The target was the DNA mimic protein DMP19 C-terminal domain-containing protein from Bacillales.

Target sequence: MKPTMNRKDLLTKDDIWNAVISVVCACDLPTTDSILGEAFIAFHYYSELESGGHETLLSWTESYSKEHGIERYLNELITALEKIGAHDYAMIERKYGHEMWNVYIALENDASQEEEFYKVIEKADGEYYQLDGKLEQLVEAYFIKIHTDLIDVVDD

Starting minibinder: MRHERLRRRFKEERGVESPEDLVDFLLRRFRRILRSSDILDDPPIYEYFEELVEHYLPRVFGV

Folding the sequences together gives this model.
């Protein structure tokens, strides 16, 4: 059920940004609402990449990817990134996503894989950081575009 | 062990040496993301923050 918010509380880009974050933080996953699911994926990707890079993203998505397969996760992530216009970010995940996962999983049973793991992580993180803030702008524009699909906006 | 690797990364790259440091790190993360609100003023965001603590705490400290 969509939350209700007064238009006076959604006047600025910053208002909308925080409001959509609140909605995605409240959502129960998995969801049948594709907009909500894609908004969560975009927010979570942005949040983890700004914090701990691809390693923390892998840590968070490990259970999902073990249960459903890395292909399903990567397809969902790449679809969300493409939908918000984050084509360069989607390319990073196409390029490195499978390799990062394969070495991440191999590392559970073979500590000698640690050097190879951080080698691929550093390449992917390096390409992410070279895009220098573009992701936040794209996620913001998307949140502005879709917030009325996630929030019932009412007038006093 | 998995928590040993992640513990070293948080310590070396984020200065996280205790559970309290981890909580402070995660709070600062949300301060950088949120744009004019306190995490404590929004229950869904606070609950998500608690899920992050529950995720990282055992993975960093093994408890």
């Amino acid at each position: 059920m969509k939350p209700t918010m007064n238009r006076k509380d959604l006047l600025t880009k910053d208002d909308i940004w925080n409001a959509v974050i609140s909605v995605v933080c409240a959502c129960d996953l998995p969801t049948t609402d594709s907009i909500l699911g894609e908004a969560f994926i975009a927010f979570h990707y942005y949040s983890e990449l700004e914090s701990g890079g691809h390693e923390t993203l892998l840590s968070w998505t490990e259970s999902y990817s073990k249960e459903h397969g890395i292909e399903r996760y990567l397809n969902e992530l790449i679809t969300a990134l493409e939908k918000i216009g984050a084509h360069d970010y989607a390319m990073i995940e196409r390029k490195y996503g499978h390799e990062m996962w394969n070495v991440y999983i191999a590392l559970e049973n073979d500590a000698s894989q640690e050097e190879e793991f951080y080698k691929v992580i550093e390449k992917a993180d390096g390409e992410y950081y070279q895009l220098d803030g573009k992701l936040e702008q794209l996620v913001e524009a998307y949140f502005i575009k879709i917030h009325t699909d996630l929030i019932d906006v009412v007038d006093d | 062990m998995r928590h040993e690797r992640l513990r070293r990364r948080f310590k070396e790259e984020r200065g996280v040496e205790s559970p309290e440091d981890l909580v402070d790190f995660l709070l600062r993360r949300f301060r950088r993301i949120l744009r004019s609100s306190d995490i404590l003023d929004d229950p869904p965001i606070y609950e998500y923050f608690e899920e992050l603590v529950e995720h990282y705490l055992p993975r960093v400290f093994g408890v």

All structures and effects on binding described here were computed, not measured.

The first mutant was R5K/R35Q. Binder Arg5 had paired with target Glu55 and lain against Leu107 and Tyr118, while the binder's loop residue Arg35 had formed salt bridges with target Asp14, Glu136 and Glu140. Predicted binding was weaker. Lys5 reached target Tyr118 and Glu122, Gln35 held no stable contact, and the binder shifted. Losing the positive charge at that acidic cluster was a plausible cause.

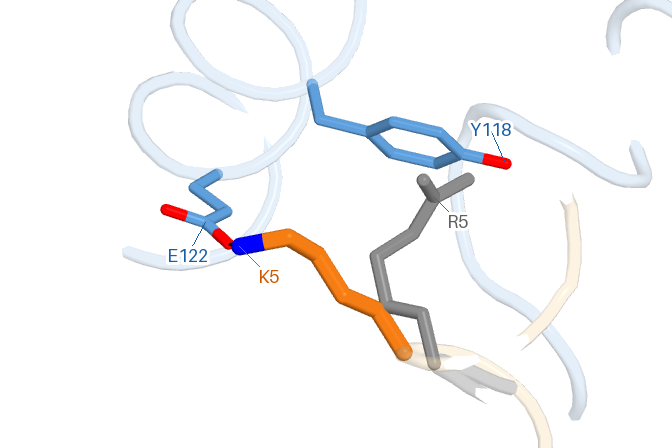
R5K beside target Tyr118 and Glu122, with the old binder overlaid on the new pose, the old side chain gray, the new one orange and target residues blue. Each close-up shows one of several predicted models, with close polar atoms joined by dashes; the text counts only contacts that most of the models share.

R35Y/R59L replaced the same loop arginine and helix 3's Arg59, which had grazed target Ser59. It scored below the parent sequence. Tyr35 found no lasting partner, Leu59 only brushed target Thr56, and the binder moved again. Both neutral replacements at 35 suggested a need for charge there, although neither was tested alone.

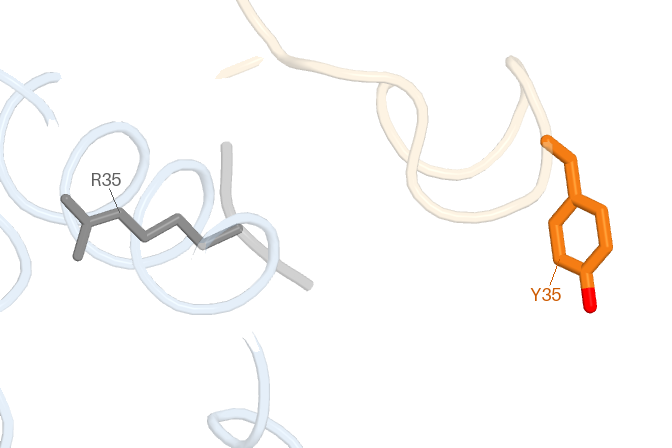
R35Y with the old binder overlaid on the new pose and no target residue near enough to draw.

In R29K/L52K, helix 2's Arg29 had hydrogen-bonded to target Ser47 and Ser51, and helix 3's Leu52 had rested on target Trp60. Computed binding went up, and this became the parent sequence. Lys29 kept only its packing on Ser51, but Lys52 added a salt bridge to target Glu48 while still touching Trp60. Lysine probably suited the site because its hydrocarbon stem can cover a ring while its tip reaches an acid.

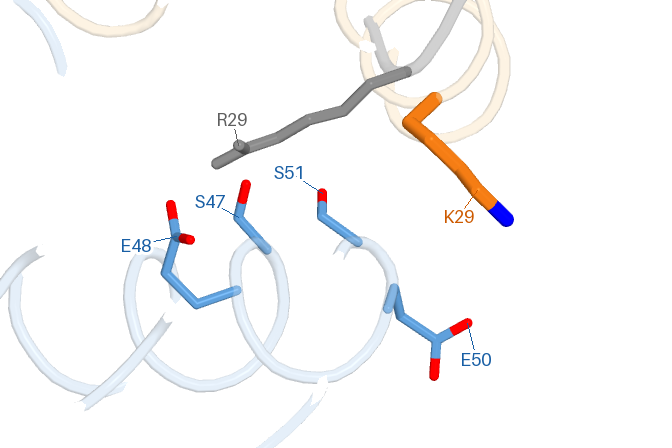
R29K with target Ser47, Glu48, Glu50 and Ser51.

R5L/I45S changed binder Arg5, then against target Leu107, Glu114 and Tyr118, and Ile45, which had packed on target Ile21 and Ser22. The pair was predicted to destabilize the complex. Leu5 lay against target Glu114 and Phe117, Ser45 lost its hold, and neighbouring binder Pro44 left target Cys25 and Ala26. Serine may have been too short, or leucine a poor match for acidic surroundings.

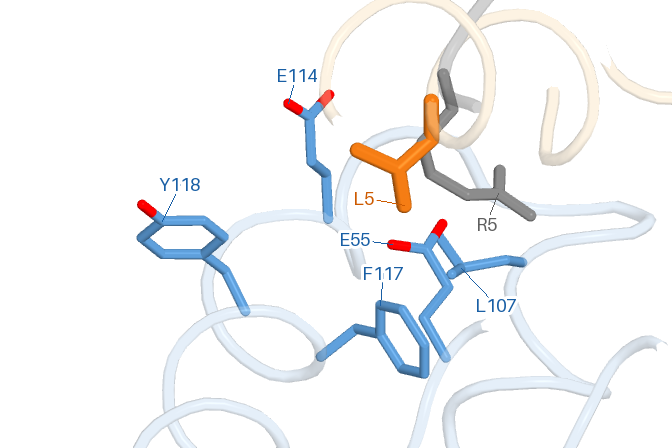
R5L among target Glu55, Leu107, Glu114, Phe117 and Tyr118.

Next came R9K/F25Q. Binder Arg9 had paired with target Glu55 and touched Tyr118, and binder Phe25 had covered target Ser51. The mutant was inferior by the score. Lys9 kept the salt bridge and bonded to the backbone of target Gly52, whereas Gln25 made no persistent contact, pointing to the missing ring as the likelier cause.

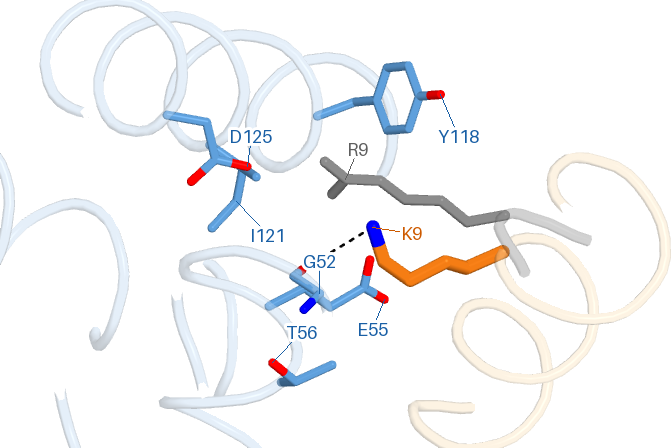
R9K with target Gly52, Glu55, Thr56, Tyr118 and Asp125.

F25Y/K29R altered two helix 2 residues that had both packed on target Ser51. Computed binding hardly moved, and the parent sequence stayed. Tyr25 and Arg29 hydrogen-bonded to the backbone of target Ser51 and Glu50 respectively, apparently an even trade for the packing. Restoring Arg29 at no evident cost also hinted that L52K had driven the earlier gain.

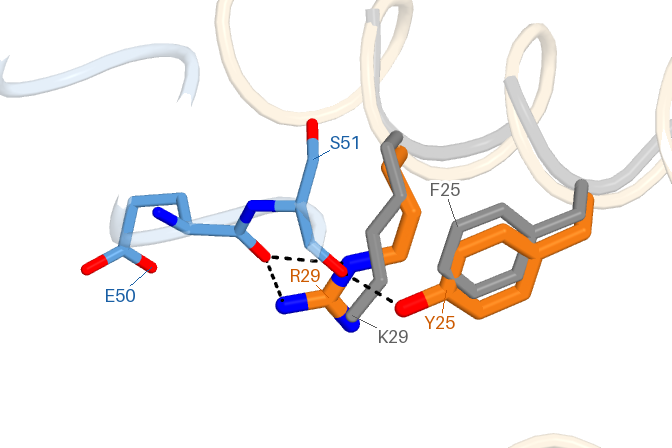
K29R and F25Y beside target Glu50 and Ser51.

F10H/K52S removed binder Phe10 from target Thr56, and binder Lys52 from target Glu48 and Trp60. It scored level with the parent sequence and was not kept. His10 had no regular partner and Ser52 scarcely reached Trp60. However, binder Lys29 took over the salt bridge to Glu48, which may have compensated.

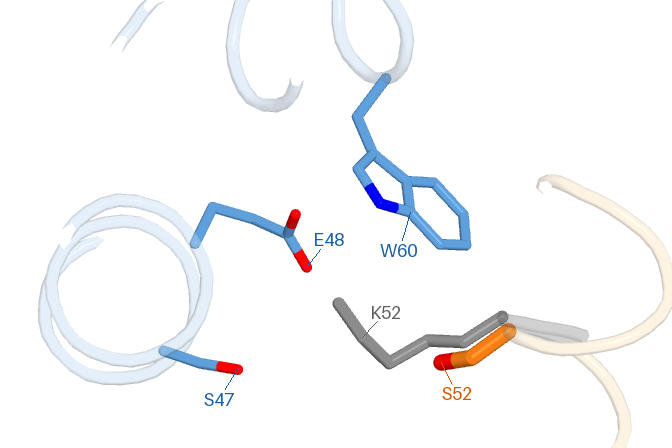
K52S near target Ser47, Glu48 and Trp60.

In R2D/V60A, binder Arg2 had paired with target Glu62 and Glu108 while sitting near the like-charged Lys66; binder Val60 had no consistent contact. Predicted binding was essentially unchanged, so neither substitution was retained. Neither new residue engaged the target, suggesting that the salt bridges at the binder's N-terminus had contributed little overall.

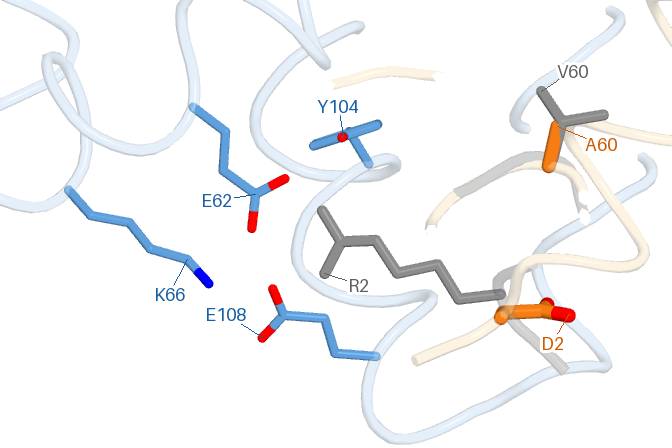
R2D and V60A, with target Glu62, Lys66, Tyr104 and Glu108.

K52L/R59K revisited binder Lys52, the partner of target Glu48 and Trp60, along with Arg59, which had skimmed target Ser59. Computed binding went down. Leu52 still packed on Trp60 and Lys59 stayed peripheral. This time binder Lys29 went to target Ser47 and did not replace the lost salt bridge, consistent with Glu48 favoring a positive partner from either position.

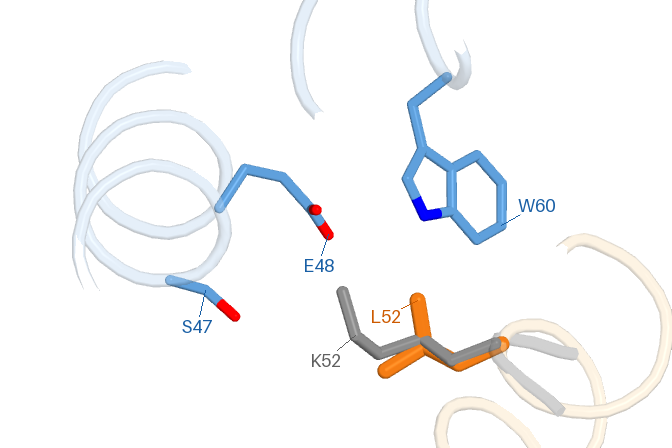
K52L near target Ser47, Glu48 and Trp60.

R14K/I45Q replaced binder Arg14, which had lain on target Gly52, and binder Ile45, on target Ile21 and Ser22. The score was comparable, leaving the parent sequence in place. Lys14 made only glancing contacts, but Gln45 hydrogen-bonded to target Asn18 and packed on Ser22. Position 45 thus seemed to tolerate a polar residue long enough to reach the surface.

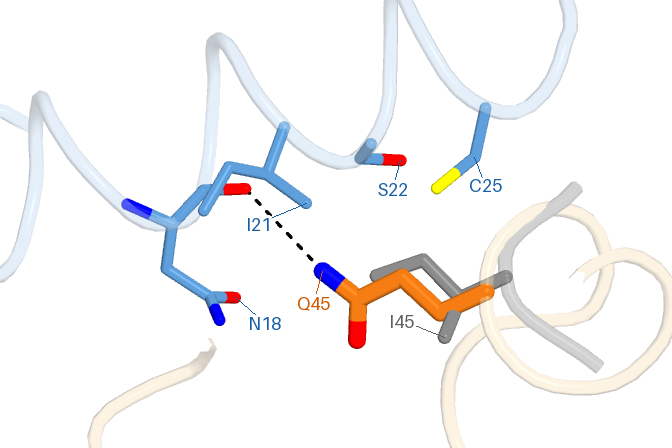
I45Q with target Asn18, Ile21, Ser22 and Cys25.

For R9M/S36L, the outgoing binder residues were Arg9, on target Glu55 and Tyr118, and loop Ser36, just within reach of target Asn18. The complex was predicted to be about as stable, and the mutant was set aside. Met9 settled on target Gly52 and Leu36 on Asn18. Either the new packing offset the lost salt bridge, or the charge at 9 mattered little.

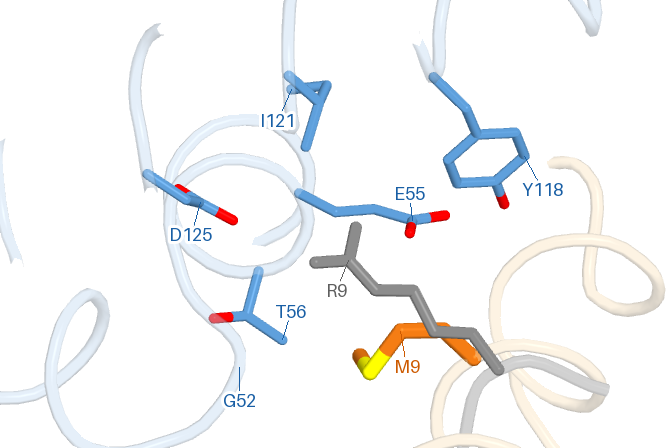
R9M with target Gly52, Glu55, Thr56, Tyr118 and Asp125.

F25Y/E51K changed binder Phe25, on target Ser51, and helix 3's Glu51, on target Trp60. It scored on a par with the parent sequence, which was retained. Tyr25 both packed on Ser51 and bonded to its backbone, while Lys51 paired with target Asp28. Either aromatic ring appeared acceptable at 25, and the extra salt bridge brought no net benefit.

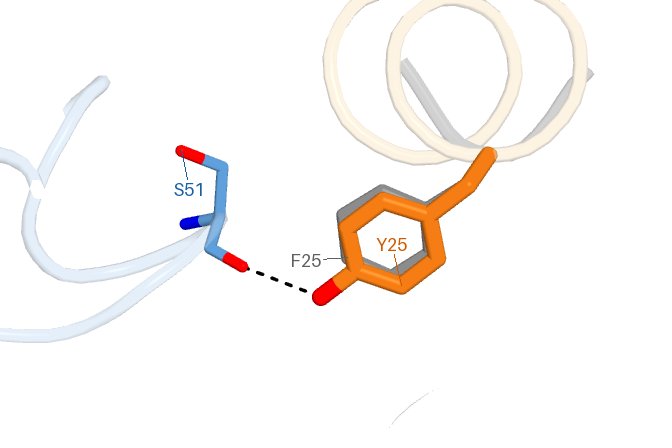
F25Y beside target Ser51.

L6R/R14F made two substitutions in helix 1, where Leu6 had rested on target Glu55 and Arg14 on target Gly52. Predicted binding was stronger, and both were carried forward. Arg6 hydrogen-bonded to target Tyr104, Phe14 covered Gly52, and binder Arg5 gained a hydrogen bond to target Tyr118. Arginine plausibly suited the acidic area around Glu55, and a flat ring the backbone exposed at glycine, but their effects were not separated.

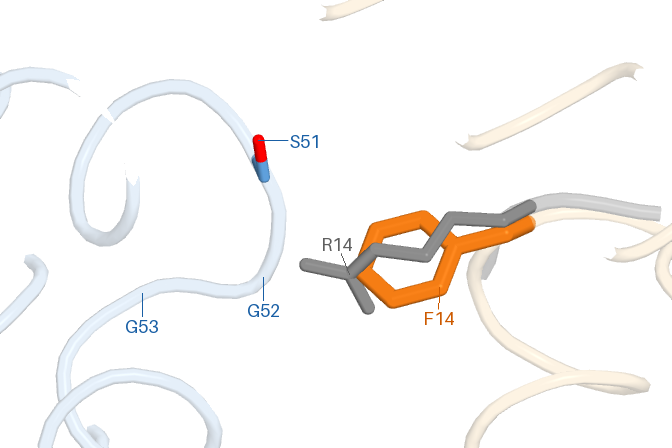
R14F against target Ser51, Gly52 and Gly53.

R6S/I33H exchanged binder Arg6, bonded to target Tyr104, and helix 2's Ile33, which had packed on target Tyr46 and Ser47 and bonded through its backbone to Trp17. The result scored below the parent sequence. Ser6 bonded to target Glu55, binder Arg5 lost its bond to target Tyr118, and His33 added contacts with target Phe43 and Glo50. Losing the long cationic side chain, or crowding a polar ring against aromatic residues, could have outweighed those additions.

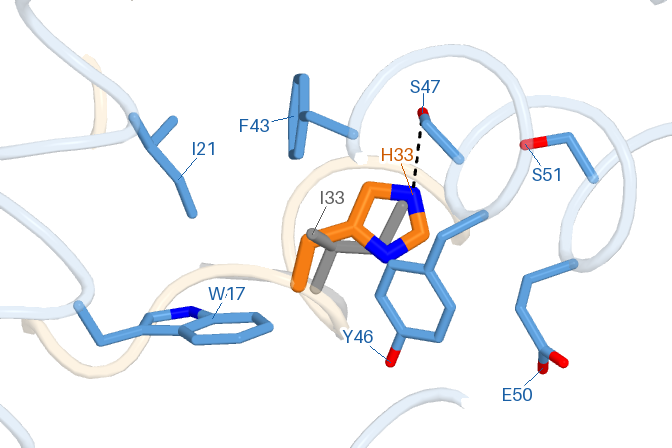
I33H among target Trp17, Ile21, Phe43, Tyr46, Ser47 and Glu50.

In E12K/L34A, helix 1's Glu12 had no settled contact, and Leu34, at the end of helix 2, had touched target Ile21. The mutant was superior by the score and became the parent sequence. Lys12 remained free, the backbone of Ala34 bonded to target Asn18, and binder Ile33 extended its packing to target Phe43 and Glu50. The smaller residue may have let the helix sit closer, though the charge reversal could also have helped near an acidic surface.

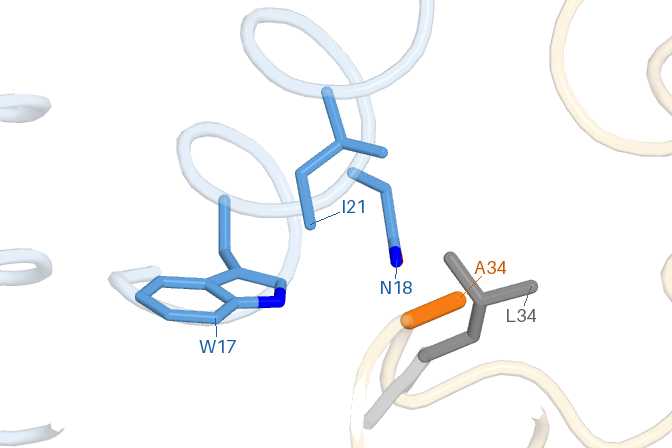
L34A with target Trp17, Asn18 and Ile21.

E13N/L27R replaced binder Glu13, which had sat near the like-charged target Glu122, and Leu27, which had no steady contact. Computed binding fell. Neither new residue engaged the target. Binder Arg9 turned to Glu122, giving up its bond to target Gly52, and binder Arg6 lost a salt bridge with target Glu55. The substituted residues' own contacts did not explain the drop.

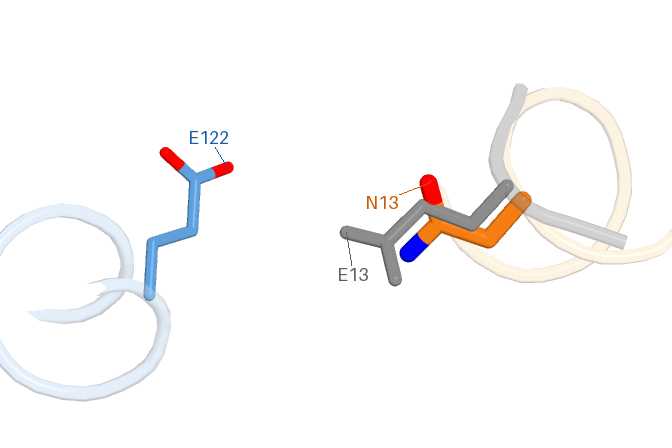
E13N near target Glu122.

The best design combined L6R, E12K, R14F, R29K, L34A and L52K. It scored far above the starting sequence, and its interface was predicted with confidence.

Final sequence: MRHERRRRRFKKEFGVESPEDLVDFLLRKFRRIARSSDILDDPPIYEYFEEKVEHYLPRVFGV

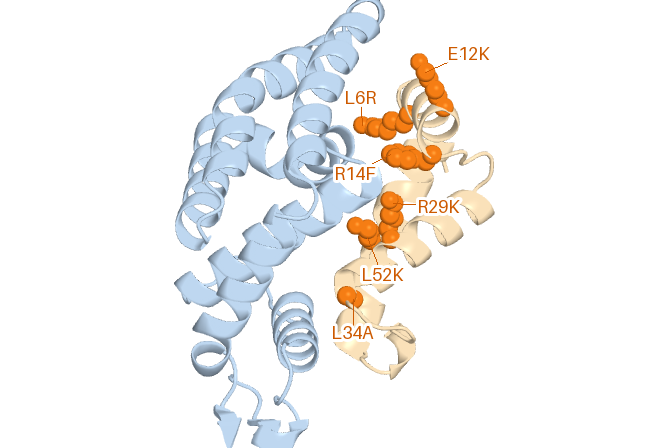
The whole final complex, with the target pale blue, the binder pale orange and side chains differing from the start as orange spheres.

Overall, the predictions favored positive side chains facing the target's acidic patches: binder Arg5 and Arg6 near target Glu55, Tyr104 and Tyr118, Arg35 at target Asp14, Glu136 and Glu140, and a lysine, here at 52, within reach of target Glu48. They also favored aromatic rings at binder 14 and 25 over target Gly52 and Ser51, isoleucine at 33 against target Phe43 and Tyr46, a small residue at 34, and isoleucine or glutamine at 45 by target Ser22. Binder Pro44, Tyr48, His55 and Tyr56, never varied, completed the interface from target Cys25 to Trp60.

The predictions argued against replacing the arginines at binder 5, 6 or 35, removing the ring at 25, shrinking 45 to serine, or leaving target Glu48 without a positive partner. Salt bridges from binder positions 2, 9 and 51 appeared optional. Because substitutions always came in pairs, these preferences at single positions remained inferences.